Editing a nanobody against a Fusobacterium RCK N-terminal domain-containing protein

The target, an RCK N-terminal domain-containing protein from Fusobacterium, or possibly one domain of it: MQEKIKVLTIGDYKDSTLENYFKDNENIEFLELALNENTEKLNNKLSNRNVVFLRSNENNLEKLLEIGKALKEKEIITVTILEEKLVIENKEILEKSFNTIFPVTKKDNVENLLLELLKTIDNIVFGVCYINLD

The starting binder, a 113-residue nanobody: QVQLVESGGGLVQPGRSLRLSCAASGYINKKHARAWYRQAPGKQRELVASIFRNGDILYADSVKGRFTISRDNGKNTVYLQMNSLKPEDTAVYYCNVLSREYWGQGTQVTVSS

Folding the sequences together gives this model.
């Protein structure tokens, strides 16, 4: 319950500085799922109170869709970031798997956008309230 | 290396049916999902139907109820049965694994009165 934001990595993801950036963050949890696993492994770690960012390399699109759909059917909010041409070509099937899809023009921008989104959500959801003084 | 060949396209009148075939050649793993895409003139290529390794099937809303995807594992072939064809179904149809890395020539479907 303390970590409302989950970043679920599917399969072998070559480079992720995100885990290092957020490793001591109390609001964001990083989870992993191997290509041969399904969402049952995560039943005790995910709920409909979570927002789950799913990531995978493009060679795992089928698994990304499978996992996204399974989580979305459990009313878990699912988000991903994909290269724009994949979004255009696969629009309707992606909508069955994801509540929100952020398109990027180049796949190299996926990690940078994810970093900025996580920083923004962390500040907005868990940010400081301002107190007005007379 | 997987090579996929589309066939079965043609010119038909509205309301008629066609059956497209996606035959695999070379090494193929029954574990790969297969999908049909289409590209109409001047439009982006779009997913039409997919059949996943576990047998799950998804259809684009524009074809649901009219098109049926199926798989014959004995022949390493995936089919798209297209019923009640409409002029807006006119496109080049492509078969691919859910990887988008390789595209064949496709097969032309033209629905015209």

Residues are numbered sequentially along each chain, not by an antibody scheme. The modelled site on the target was mostly helical, taking in L61, E62, L65 and K69 from one stretch and K85, L86, I88, E89, N90, E92, I93 and K96 from another. E83 came from a strand, and E58 and N59 from a loop. The starting nanobody could not be placed on the target with any confidence. All structures and binding outcomes here were computed, and none was measured.

Design 1. When A33R in CDR1 and L58M in CDR2 were introduced into the starting sequence, predicted binding was weakened. Neither parent nor variant had a reliable placement, so contacts could not explain the loss, and the effects of the two edits could not be separated. The starting sequence remained the working design.

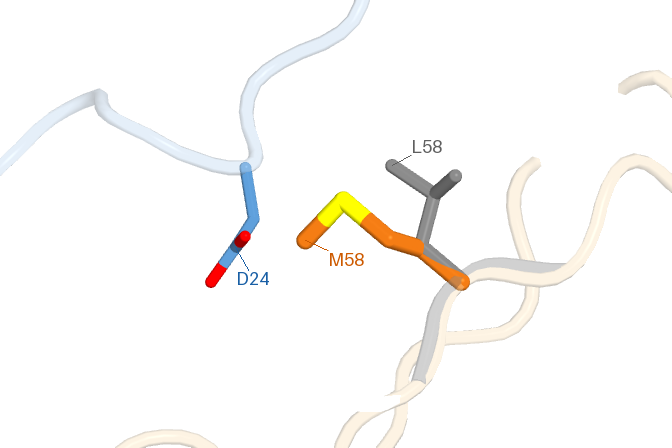
L58M is shown with target D24, the old binder laid onto the new pose, with the old side chain gray, the new one orange and the target blue. Only one of the repeated predictions is pictured each time, with dashes for its possible hydrogen bonds; only those that persist from model to model count as bonds in the text.

Design 2. Once A33Y in CDR1 and R100W in CDR3 were in the sequence, the expected affinity was lower. Large aromatic side chains can bury a good deal of surface, but only where there is a place to receive them. The model still found no settled way to dock the nanobody, leaving the cause unclear, and both edits were dropped.

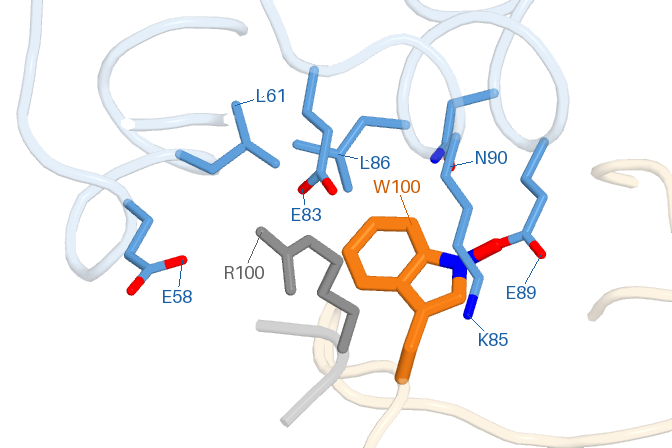
R100W is shown with target E58, L61, E83, K85, L86, E89 and N90.

Design 3. In the computational screen, R100K in CDR3 was predicted to strengthen binding greatly. The nanobody now took up a well-defined position, with K100 forming a salt bridge to target E83 and lying against target L86. Arginine carries the same charge, so the difference probably lay in shape, with lysine's compact amino group fitting where the broad guanidinium did not. This became the working design.

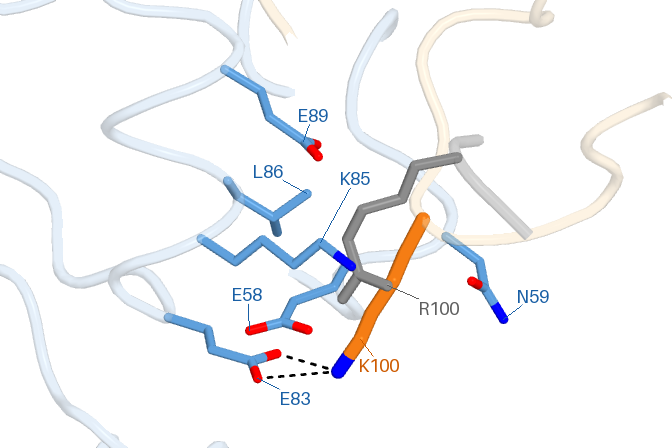
R100K is shown with target E58, N59, E83, K85, L86 and E89.

Design 4. The L98F variant, edited in CDR3, was predicted to bind far worse. L98 had rested against target E62, and with phenylalanine there the complex was no longer reliably defined. The larger, stiffer ring may have been hard to accommodate among the binder side chains as they then stood. The working design kept its leucine.

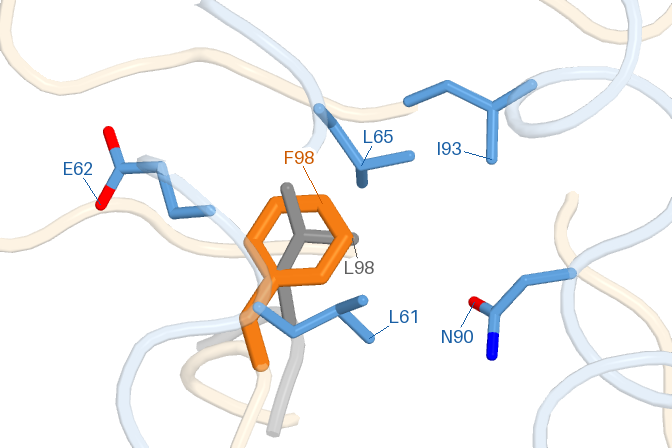
L98F is shown with target L61, E62, L65, N90 and I93.

Design 5. When A33N was made in CDR1, modelled binding was sharply weakened. A33 had sat against target E62 and made a backbone hydrogen bond to it, whereas the variant could not be docked convincingly. So close an approach probably left room for a methyl group and little more, even though asparagine can itself donate hydrogen bonds to a carboxylate. Alanine stayed.

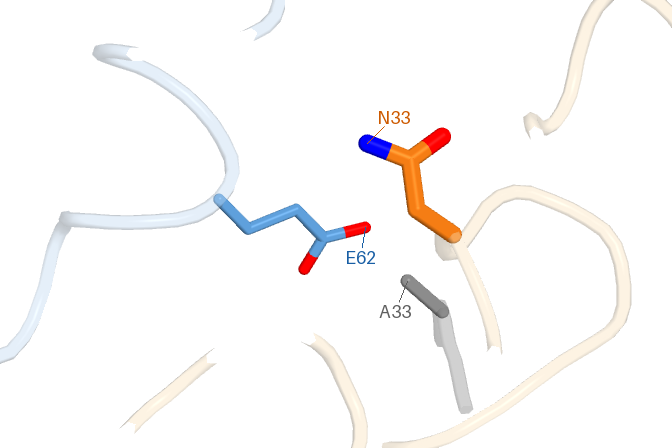
A33N is shown with target E62.

Design 6. With F52M in CDR2, the predicted affinity was higher. F52 had packed against target E62, L65 and I93, while methionine only grazed them, and the backbone hydrogen bond from binder R53 to target E62 was lost. The contacts therefore did not explain the gain, although a flexible side chain may have eased crowding by the ring. F52M joined R100K in the working design.

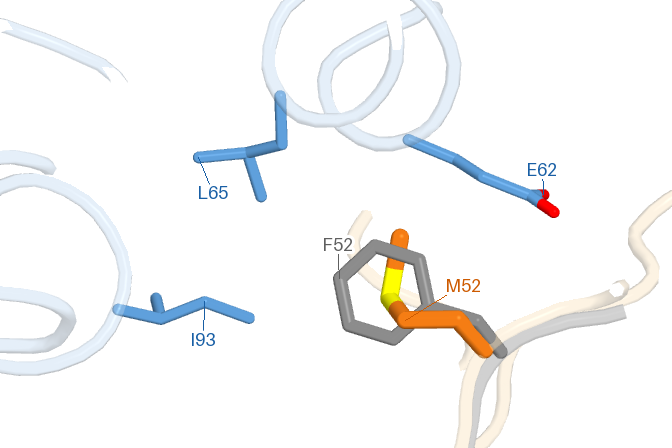
F52M is shown with target E62, L65 and I93.

Design 7. R53G in CDR2 was predicted to weaken binding. R53 had only brushed target E62, and glycine made a backbone hydrogen bond to it. Binder M52 also settled against target E62, and binder L98 and S99 against target L61. However, K100 lost its salt bridges to target E58 and E83, and framework R45 no longer packed against target E89. The nanobody seemed to have shifted, giving up charge pairing worth more than the new contacts. R53 was retained.

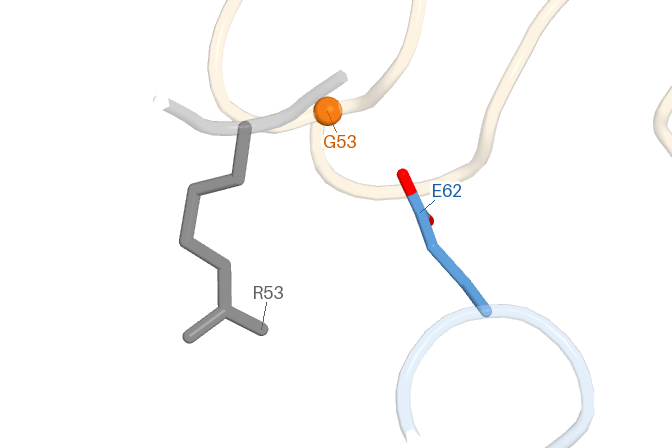
R53G is shown with target E62.

Design 8. The K100Q variant bound the target worse in the model. In the working design, this CDR3 lysine lay along target E58 and formed salt bridges with both E58 and E83. Glutamine made neither and leaned on target L86 instead. A neutral amide cannot balance a carboxylate's charge, which suggested that the positive charge mattered here along with shape. K100 stayed.

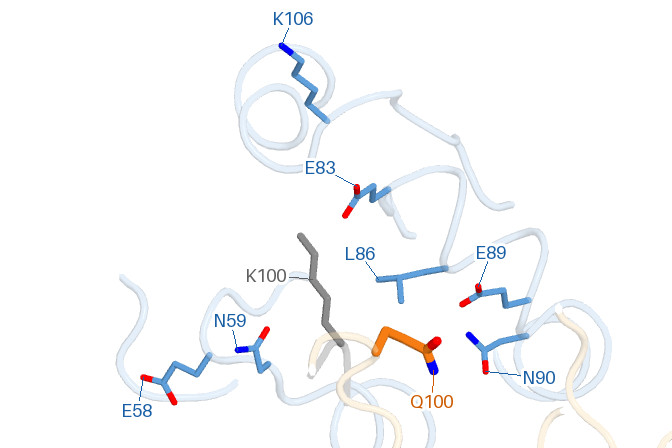
K100Q is shown with target residues including E58, N59, E83 and L86.

Design 9. When L58F in CDR2 and L98F in CDR3 were introduced together, predicted binding was improved. F58 covered target E92, I93 and K96, as the leucine had, while F98 extended the old contact with target E62 to L61 and L65, good partners for an aromatic ring. Binder M52 now packed against target E62, and binder R53 regained its backbone hydrogen bond to that residue. L98F had been very costly in design 4, so its effect appeared to depend on context. The slimmer M52 may have made room for it, or F58 may have compensated, and neither edit could be credited alone. Both were carried forward.

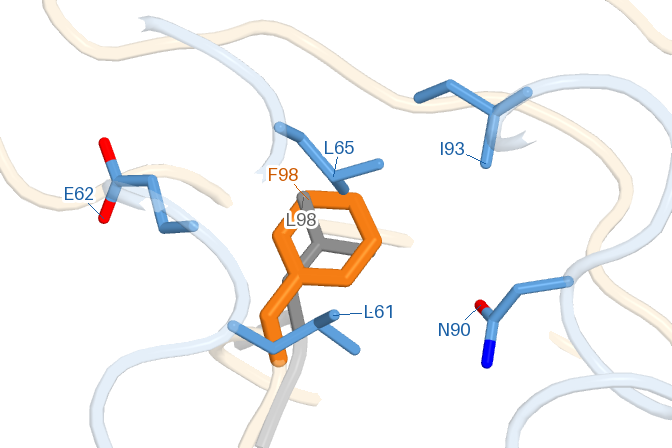
L98F is shown with target L61, E62, L65, N90 and I93.

Design 10. Once A33R was in CDR1, this time on its own, the computed affinity was far lower. Alanine had fitted against target E62, and with arginine there was no dependable model of the complex. A nearby glutamate might seem to invite a positive charge, but, as with asparagine, lack of space was the likelier consideration. The edit was discarded.

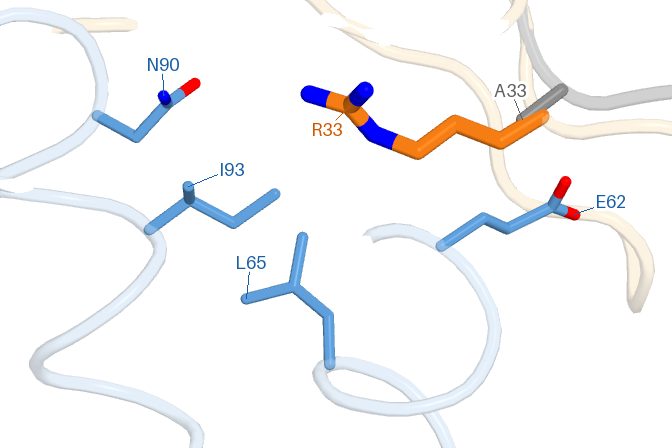
A33R is shown with target E62, L65, N90 and I93, the variant laid onto the earlier design's pose.

Design 11. In the screen, E101H in CDR3 was predicted to leave binding essentially unchanged. Glutamate and histidine each made only glancing contact with target N59. Although it sat next to K100 in the binder, this position seemed too peripheral for the loss of a negative charge to matter. The working design kept E101.

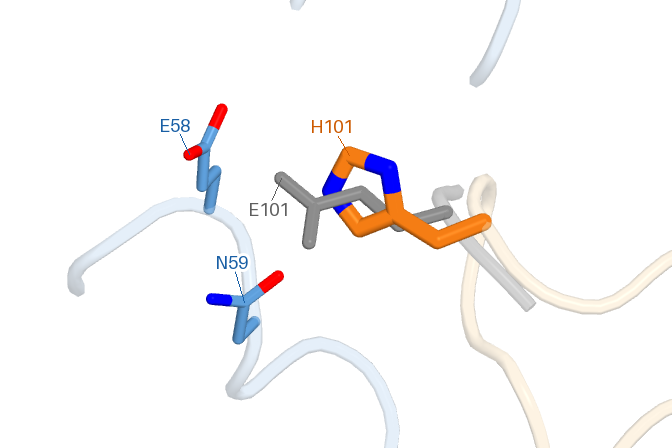
E101H is shown with target E58 and N59.

Design 12. The variant carrying A33P in CDR1 and F58S in CDR2 was predicted to bind far worse. A33 had packed against target E62 and F58 across target E92, I93 and K96, but the variant had no clear docking position. Proline constrains the backbone and removes its amide hydrogen, while serine gives up the ring's broad nonpolar face. Either could have been responsible, and neither was kept.

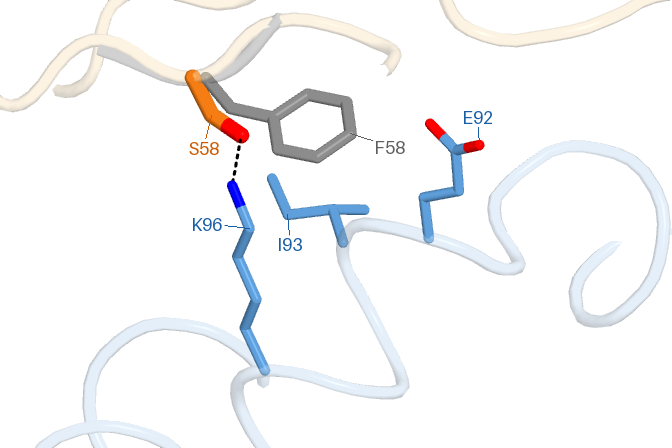
F58S is shown with target E92, I93 and K96.

Design 13. When Y59S was introduced into CDR2, modelled binding was left about the same. Tyrosine had scarcely reached target E92, and serine did much the same. The ring evidently buried little against the target, which would explain why removing it had so little effect. With nothing gained, Y59 stayed.

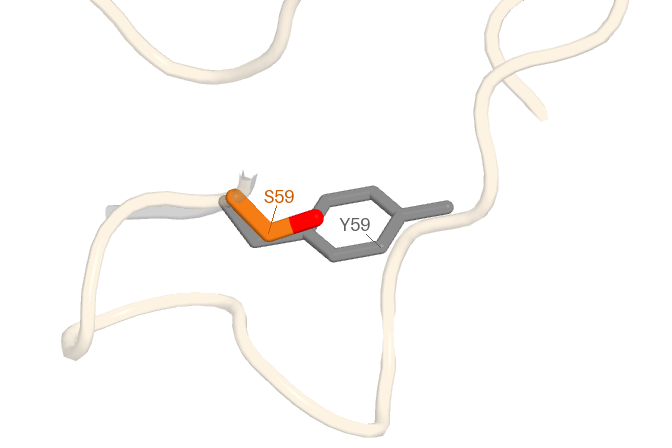
Y59S is shown, with no target residue close enough to be drawn.

Design 14. With M52K in CDR2, the expected affinity was much lower. Methionine had lain against target E62 and L65, and the lysine variant could not be positioned reliably. Lysine is similarly long and flexible, but burying its charge beside a leucine probably cost more than pairing with the glutamate could repay. M52 was retained.

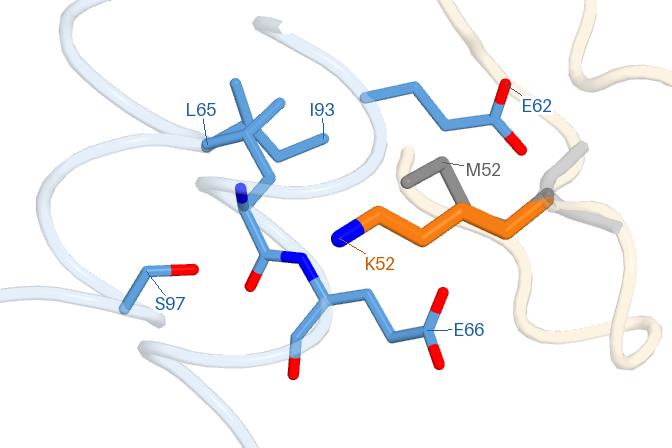
M52K is shown with target E62, L65, E66, I93 and S97, the variant laid onto the earlier design's pose.

Design 15. F98H in CDR3 was predicted to weaken binding severely. F98 had packed against target L61, E62 and L65, and with histidine the arrangement of the complex became uncertain. Imidazole is flat and aromatic too, but smaller and much more polar. Since leucine had also supported a defined complex, nonpolar character probably mattered more here than a ring as such. F98 stayed.

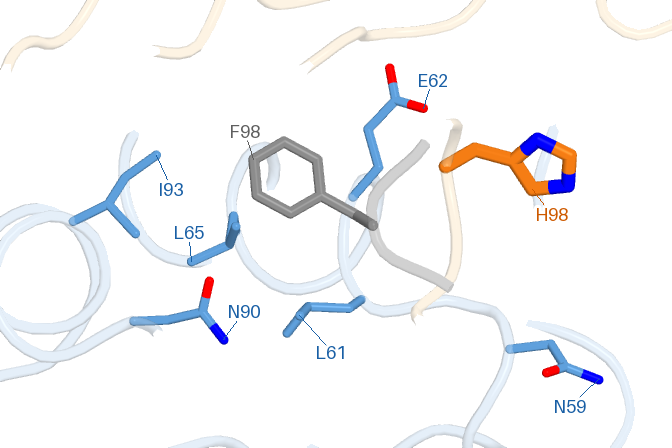
F98H is shown with target N59, L61, E62, L65, N90 and I93, the variant laid onto the earlier design's pose.

Design 16. The variant with D56P and F58M, both in CDR2, bound far worse in the model. D56 had formed a salt bridge with target K69, and F58 had covered target E92, I93 and K96. No trustworthy placement remained after the edits. Proline removed the charge and may have bent the loop, while methionine offered less flat surface, but their shares of the loss could not be told apart. Both were dropped.

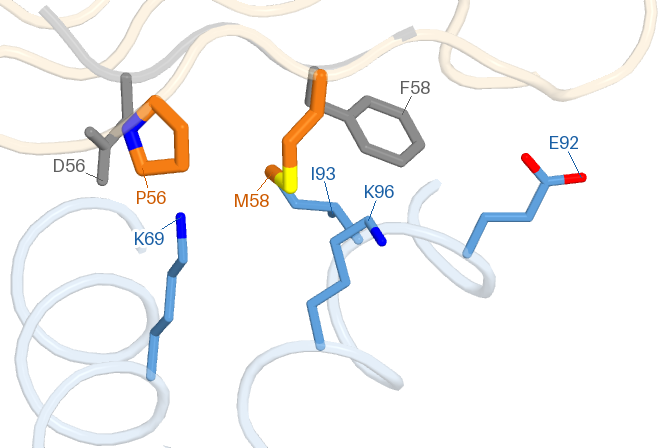
D56P and F58M are shown with target K69, E92, I93 and K96, the variant laid onto the earlier design's pose.

Design 17. When H32F was made in CDR1, predicted binding was essentially unchanged. Neither side chain kept up any contact with the target, so the added hydrophobic surface apparently had no partner. Binder F98 lost its packing against target L61 without an evident penalty. The edit was not carried forward.

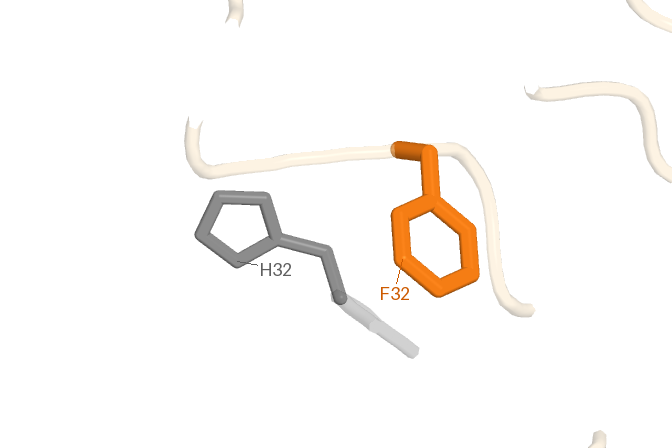
H32F is shown with the old binder laid onto the new pose and no target residue close enough to be drawn.

Design 18. Once E101N was in CDR3, the computed affinity was about the same. Asparagine just skimmed target N59, as glutamate and histidine had, which again suggested a tolerant position at the rim of the interface. The working design was left as it was.

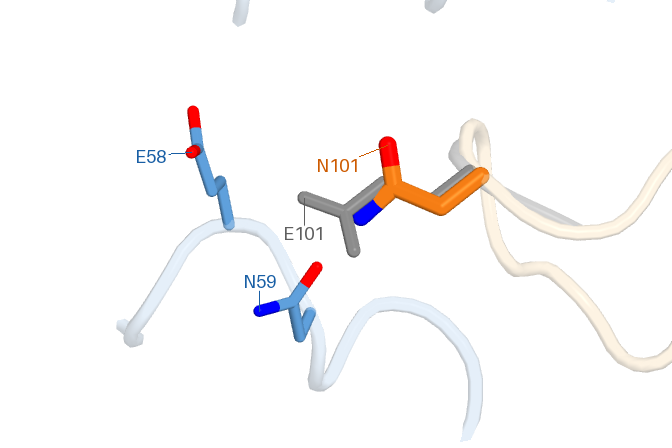
E101N is shown with target E58 and N59.

The best overall was design 9, carrying F52M, L58F, L98F and R100K. It had a confidently modelled interface and was predicted to bind far better than the starting nanobody.

Its sequence: QVQLVESGGGLVQPGRSLRLSCAASGYINKKHARAWYRQAPGKQRELVASIMRNGDIFYADSVKGRFTISRDNGKNTVYLQMNSLKPEDTAVYYCNVFSKEYWGQGTQVTVSS

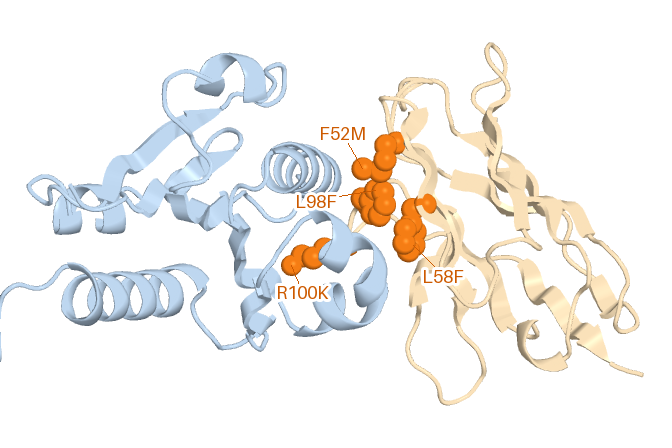
The whole final complex is shown with the target pale blue, the binder pale orange and the side chains that differ from the start as orange spheres.

Taken together, the predictions favored a close, largely nonpolar fit around target E62 and its neighbors L61 and L65. On the binder this meant a small alanine at 33, a flexible methionine at 52 and phenylalanine at 98, with R53 adding a salt bridge and a backbone hydrogen bond to target E62. Binder F58 covered target I93 and the flanking E92 and K96. F98 was favored only in the company of M52 and F58, so these three are best treated as a set.

Around that core the predictions favored complementary charges. Lysine at binder position 100, paired with target E58 and E83, did better than arginine or glutamine. Binder D56 paired with target K69, though it was never edited alone. The framework also took part, with Y37 against target E89 and N90, Q44 against target I88, R45 bridging to target E89, L47 meeting target E89 and I93, and D61 making a backbone hydrogen bond to target E92. These positions were not varied, so their preferences remained unknown, as did the cost of the like charges between binder R45 and target K85 and between binder D61 and target E92.

The predictions disfavored larger side chains at binder position 33, lysine at 52, glycine at 53, a polar ring at 98 and loss of the charge at 100. They also disfavored proline at 33 or 56 combined with removal of the ring at 58. The edits at 32, 59 and 101, where the binder made little or no contact with the target, left predicted binding much as it was.